The binder covers a patch of an ABM domain-containing protein from Alphaproteobacteria where a helix runs through a short loop into a strand.

Target sequence: MITRYAIFEGEISDDQRHNFEAAVLQRLLPAVRKLPGLNSAAVSFARRRDPGAPGIVMFLVTTYPDLASVDVATQAPQRKAAQQVTDAIFAEFATCTIHHHVTETRELRR

Starting nanobody (VHH): QVQLVESGGGSVQAGGSLRLSCAASGSKYPPKLMAWFRQAPGKGREGVAVIHGGAYYADAVKGRFTISQDNAKNTLYLQMNSLKPEDTAMYYCAARFYVYSGEDLFSEDSYNYWGQGTQVTVSS

Structure prediction before any mutation:
């Protein structure tokens, strides 16, 4: 299983956090779900971090059957639509740097 | 809603100078990435200068053009000195509120917000 992490490093003021998270769930996540080739999409919002850890506000996590499916999704016109939603959200709440990591996920089942 | 409005274009003779301005409005936070692009007749839109932590320039304009920003006025500038006929183009302001690490900042695909453009004409 291939997992792509979009890691959003930046800051959001505490009084805007609820509105930001609502915008991500109501606007960004649906736009991401329209990407071709993906198995799933989820978002993880930061709650705690170790002292000195990078200021990551959220992880957008997508899964794919293989690396070729990642290329299909990232080259599709639906990715531009998702990027435009991201721009609109961050224009209102904060700026960030996004880091992408494409990983191979292996699980130990129980 | 985010809007970018360019101004300061016009006609000058070769060797002359112009200063372009881009007023940004409709956002609570400044863009993470701002740039000037240009499009000559019959050509694609090309990156000219970018602000992202520092100033970066296309080779064709290095040493002649200076990009700068006034956050208090929410305005981006392009000072264009020693203008050449080859600089004749429609000049566009572009912005985005996030960046990818390692992306090509001079690609028009890196930007989602665009102004209407301002014409610069340099006669020989």
């Amino acid at each position: 299983m291939i997992t792509r992490y979009a890691i959003f490093e930046g800051e959001i003021s505490d009084d805007q956090r609820h509105n930001f998270e609502a915008a991500v769930l109501q606007r960004l996540l649906p736009a991401v779900r329209k990407l071709p080739g993906l198995n799933s999409a989820a978002v993880s919002f930061a709650r705690r971090r170790d002292p000195g850890a990078p200021g990551i506000v959220m992880f957008l996590v997508t899964t794919y059957p293989d690396l070729a499916s990642v290329d299909v999704a990232t080259q599709a016109p639906q990715r531009k639509a998702a990027q435009q939603v991201t721009d609109a959200i961050f224009a209102e709440f904060a700026t960030c740097t996004i880091h992408h990591h494409v990983t191979e996920t292996r699980e130990l089942r129980r | 809603q985010v809007q970018l409005v360019e101004s300061g274009g016009g006609s000058v003779q070769a060797g002359g100078s112009l200063r372009l301005s881009c007023a940004a409005s409709g956002s609570k936070y400044p863009p993470k990435l701002m740039a000037w692009f240009r499009q000559a007749p019959g050509k694609g839109r090309e990156g000219v200068a970018v602000i992202h932590g520092g100033a970066y320039y296309a080779d064709a304009v290095k040493g002649r053009f200076t990009i700068s920003q006034d956050n208090a006025k929410n305005t981006l500038y392009l000072q264009m000195n020693s203008l050449k006929p080859e600089d004749t183009a429609m000049y566009y302001c572009a912005a985005r509120f996030y960046v990818y690490s390692g992306e090509d900042l001079f690609s028009e695909d890196s930007y989602n917000y665009w102004g209407q453009g301002t014409q610069v004409t340099v006669s020989s």

Numbering is sequential along each chain, not by an antibody scheme. Every structure and outcome here was computed, and none was measured in an experiment.

Predicted affinity after Y98V/Y100F/S101R/N112I stood about level with that of the starting design. In CDR3, V98 reached target F90 and R101 formed a salt bridge with target E9, but side-chain hydrogen bonds to target K80, Q83 and D87 disappeared. Gains and losses may have cancelled, and the edits were dropped.

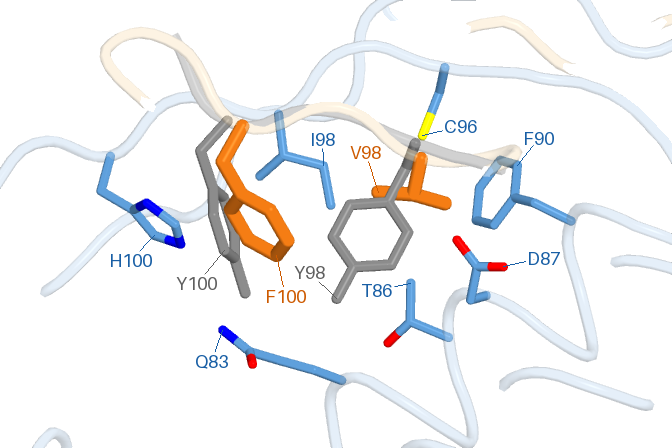
Y98V/Y100F near target Q83, F90 and H100, with old side chains gray, new ones orange and target residues blue. Only one of the repeated predictions is pictured each time, with dashes for its possible hydrogen bonds; some don't hold up in repeat predictions, and the text doesn't count them.

Versus the starting design, the Y29Q/P30N candidate was predicted to be a far stronger binder. In CDR1, Q29 kept tyrosine's backbone bond to target A91, while its side-chain hydrogen bond moved from the backbone of target F93 to that of E92. Position 30 only grazed target T95 either way. These small shifts hardly explain the gain, but both edits were carried forward.

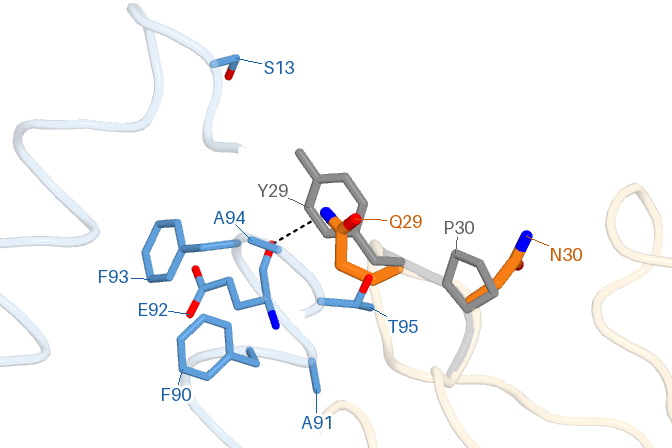
Y29Q/P30N beside target A91, E92, F93 and T95.

Judged against the best design so far, R96T/S101E greatly diminished predicted binding. In CDR3, R96 had rested against target D87, and S101 had hydrogen-bonded to target I98 and H99. The candidate could not be placed reliably, leaving the cause unclear.

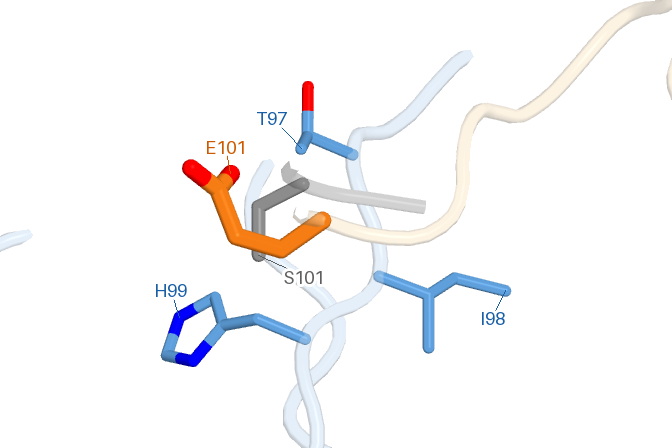
S101E beside target T97, I98 and H99.

Swapped into the best design so far, S27T/R96S/F97R/N112Q severely impaired modelled binding. No trustworthy complex emerged. Binder F97 had covered target F90 and A91, a nonpolar patch that plausibly suits arginine poorly, though any of the four edits could have contributed.

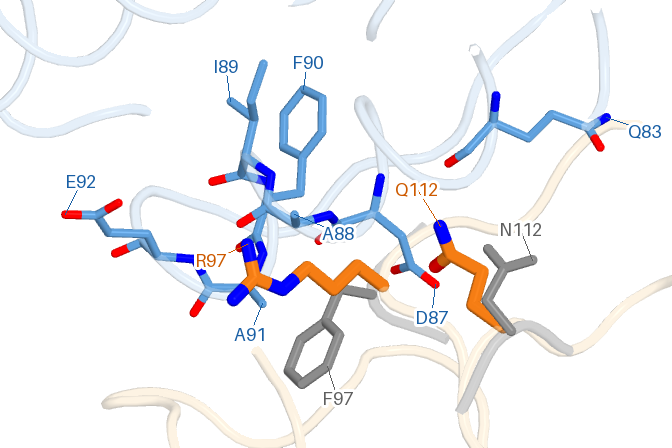
F97R/N112Q laid onto the earlier design's pose, near target D87, F90 and A91.

Computed affinity after K32L/R96T fell far below that of the best design so far. L32 in CDR1 still touched target T95, but the shorter T96 scarcely reached target D87. A new backbone bond from binder F97 to target C96 evidently did not compensate. Both edits removed a positive charge, and their effects cannot be separated.

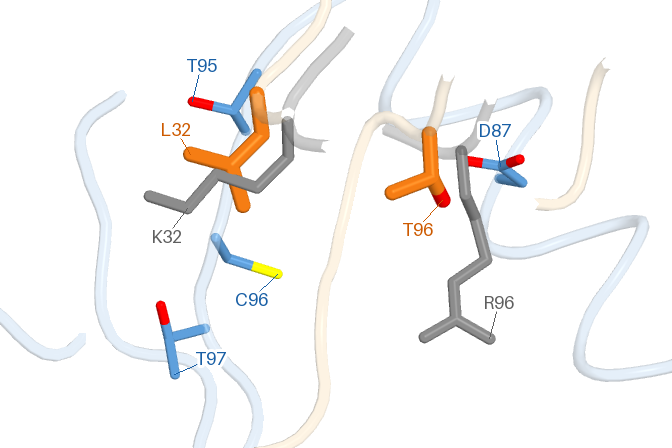
K32L/R96T with target D87, T95 and C96.

The F97W/Y100I candidate was predicted to bind more strongly than the best design so far, and replaced it. W97 kept target F90 and A91 covered, reached T95 and bonded to the backbone of C96. I100 lost tyrosine's contacts with target Q83 and I98, retaining H100. The larger ring at 97 may have fitted better between helix and strand, but it was not tested alone.

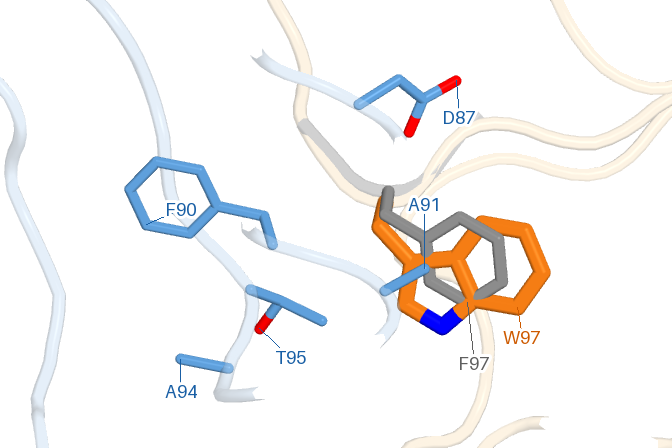
F97W against target F90, A91 and T95.

Judged against this new best design, Y98F/D109N left predicted binding about unchanged and was not kept. F98 lost the hydroxyl's bond to the backbone of target Q83 but preserved the ring's packing, and N109 kept a backbone bond to target K80. The hydroxyl therefore seemed dispensable.

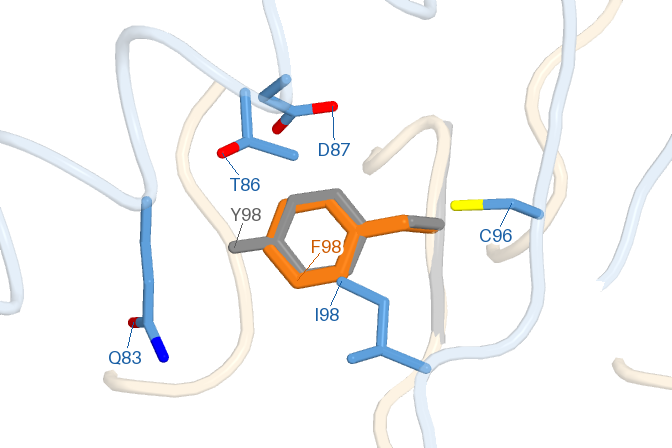
Y98F among target Q83, T86, D87 and I98.

Introducing Y98N/V99L/S101T/Y113L sharply impaired computed binding relative to the best design so far. Backbone pairing with the target strand survived, but N98 lost target T86, L99 lost T97, T101 lost H99 and L113 lost D87. Thinner packing, with a polar residue in the largely nonpolar site at 98, is a likely explanation.

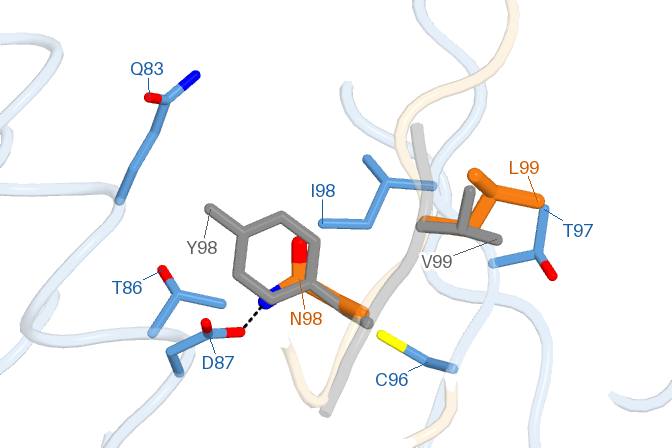
Y98N/V99L with target T86, D87, T97 and I98.

Expected affinity after Q29E/N112S stood below that of the best design so far. E29 no longer touched target F93, and the shorter S112 held target D87 but let go of K80 and Q84. Hydrogen bonds from binder S27, Y98 and D109 also vanished, suggesting a general loosening along the helix.

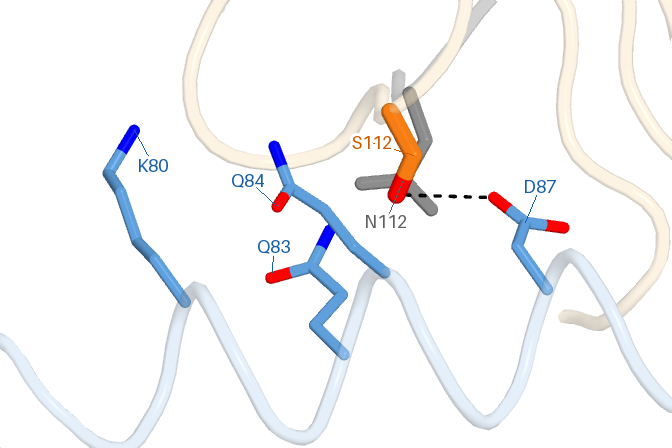
N112S near target K80, Q84 and D87.

Versus the best design so far, V99P/S101V was modelled as a much weaker binder. It had no dependable pose. Both original residues had paired with the target strand, V99 with C96 and I98, and S101 with I98. Proline lacks a backbone NH, so it probably disrupted that pairing.

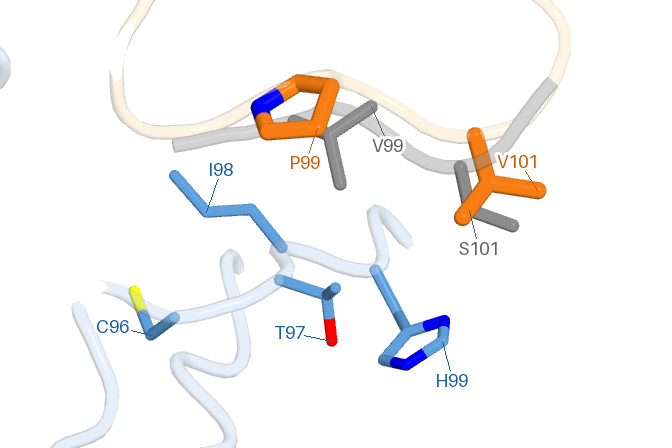
V99P/S101V along target C96, T97, I98 and H99.

Set against the best design so far, Y98V/D109H diminished predicted binding. V98 reached target F90 but gave up packing against D87 and the hydrogen bond to Q83, while H109 kept its backbone bond to target K80. Valine may be a little small here, although the first candidate carried it without a net loss.

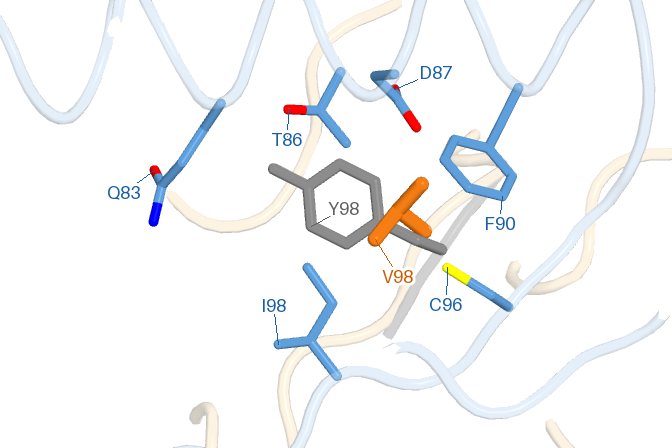
Y98V among target T86, D87, F90 and C96.

Swapped into the best design so far, K28I/V99D/N112R/Y113R badly impaired expected binding. I28 gained contact with target E92, R112 bonded to target Q83, and R113 formed a salt bridge with target D87. However, binder R96 lost D87, and W97 lost its backbone bond to target C96. The new charges may have unsettled the centre of CDR3.

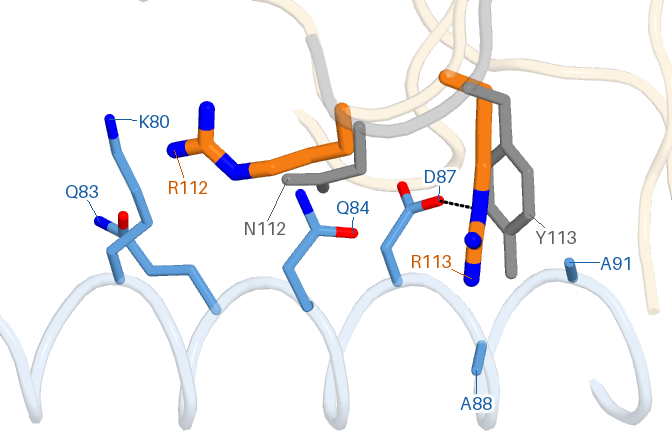
N112R/Y113R beside target Q83, Q84 and D87.

Predicted affinity after R96T/Y98I/S101E/N112S rose above that of the best design so far, and all four edits were kept. T96 hydrogen-bonded to target D87, and binder I98 added target F90 while retaining T86, D87, C96 and I98. Elsewhere, binder E103 gained a salt bridge with target R79. E101 kept serine's contacts, and S112 held only target D87. Three of these edits had appeared in losing candidates, so their value apparently depended on their neighbours.

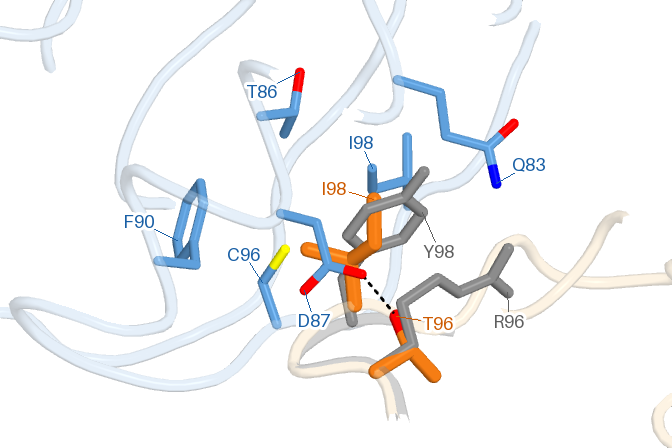
Y98I/R96T with target T86, D87, F90 and I98.

Versus that design, K32L/W97H/I98V/E101A was computed to be a far weaker binder. H97 kept tryptophan's contacts with a smaller, more polar ring, V98 stopped packing against target D87, and the salt bridge to target R79 was lost. L32 and A101 showed unchanged contacts. K32L had now featured in two large losses, though never alone.

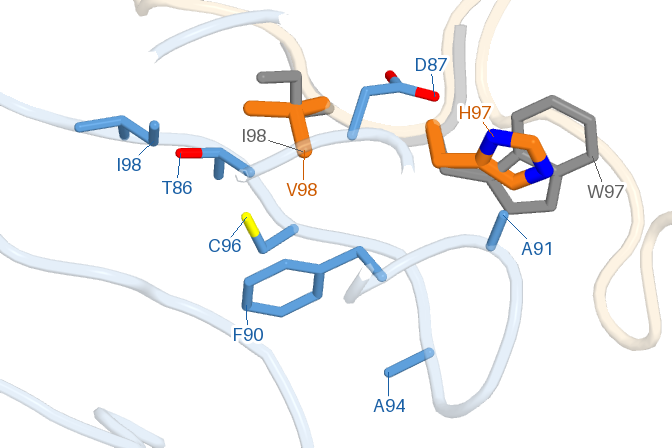
W97H/I98V near target D87, F90 and A91.

Judged against the best design so far, I98L/S112Y greatly diminished modelled binding. Without a credible pose, the contacts offer no explanation. Leucine's different branching might fit poorly between helix and strand, or tyrosine might crowd target D87.

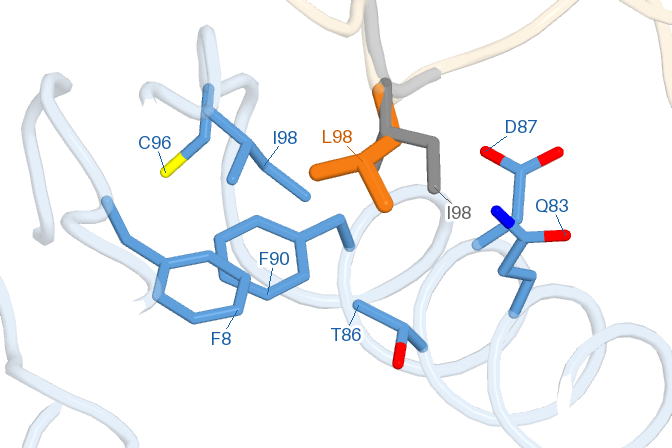
Binder I98L among target F8, T86, F90 and I98.

Placed in the best design so far, W97F/E101S did not appreciably alter predicted binding and was not adopted. F97 still covered target F90 and A91, and S101 kept the backbone bond to target I98. Neither tryptophan's extra bulk nor glutamate's charge appeared essential in this setting.

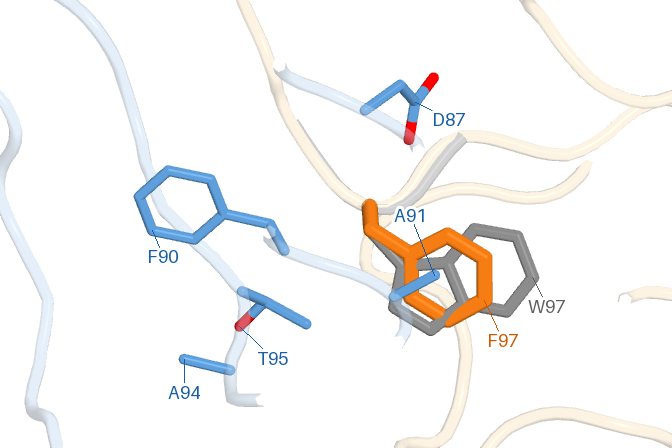
W97F against target F90, A91 and T95.

Computed affinity after K28P/F106L stood above that of the best design so far, so both edits stayed. P28 in CDR1 settled against target E92, where lysine had made no lasting contact. Position 106 in CDR3 had no stable target contact before or after. Proline may have steadied CDR1, though an indirect effect of L106 is also possible.

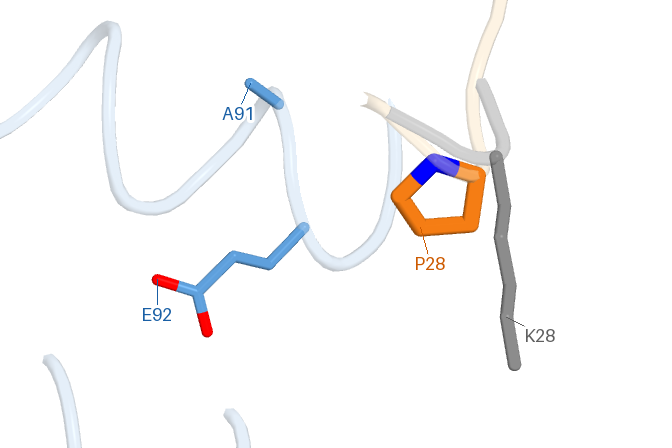
K28P beside target A91 and E92.

Versus the updated design, I100L/Y113W was predicted to be the weaker binder. L100 touched target Q83 and I98 just as isoleucine had, while W113 traded packing against target D87 for a hydrogen bond to it and contact with A88. The contacts do not clearly account for the drop.

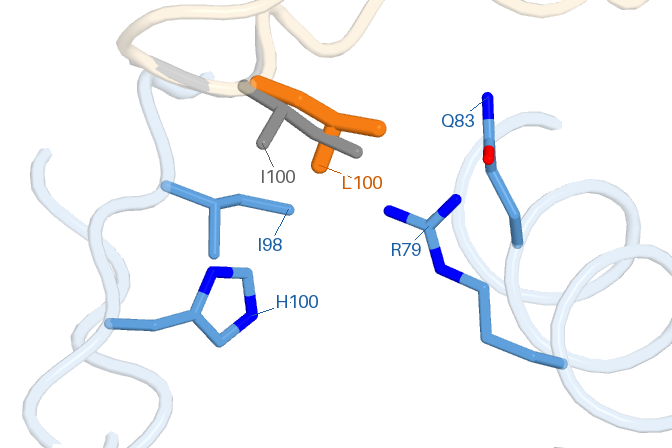
I100L near target Q83, I98 and H100.

The best design overall carried K28P/Y29Q/P30N/R96T/F97W/Y98I/Y100I/S101E/F106L/N112S and was predicted to bind far better than the start.

Final sequence: QVQLVESGGGSVQAGGSLRLSCAASGSPQNPKLMAWFRQAPGKGREGVAVIHGGAYYADAVKGRFTISQDNAKNTLYLQMNSLKPEDTAMYYCAATWIVIEGEDLLSEDSYSYWGQGTQVTVSS

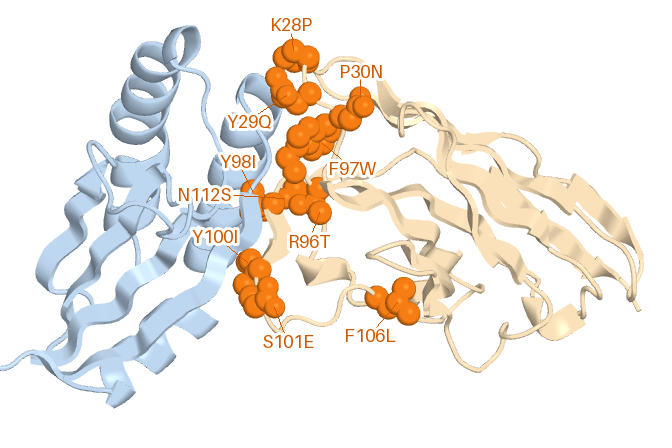
The final complex, with the target pale blue, the binder pale orange and side chains that differ from the start as orange spheres.

For this target, the predictions favored a CDR3 whose backbone at 97, 99 and 101 paired with target C96 and I98. They favored tryptophan or phenylalanine at 97 over target F90 and A91, and isoleucine or an aromatic ring at 98 between helix and strand. Valine at 99 and isoleucine at 100 completed that stretch, while 101 accepted serine or glutamate. Around target D87, small hydrogen-bonding residues at binder 96 and 112 worked in combination with isoleucine at 98, alongside tyrosine at 113. In CDR1, the preferred set was P28, Q29, N30 and K32, facing the end of the helix and the loop.

The predictions disfavored candidates with proline or aspartate at 99, arginine or histidine at 97, asparagine or leucine at 98, leucine at 32, bulky residues at 112, or any tested replacement of Y113. Each came with other edits, so these are cautions rather than proven single-residue effects.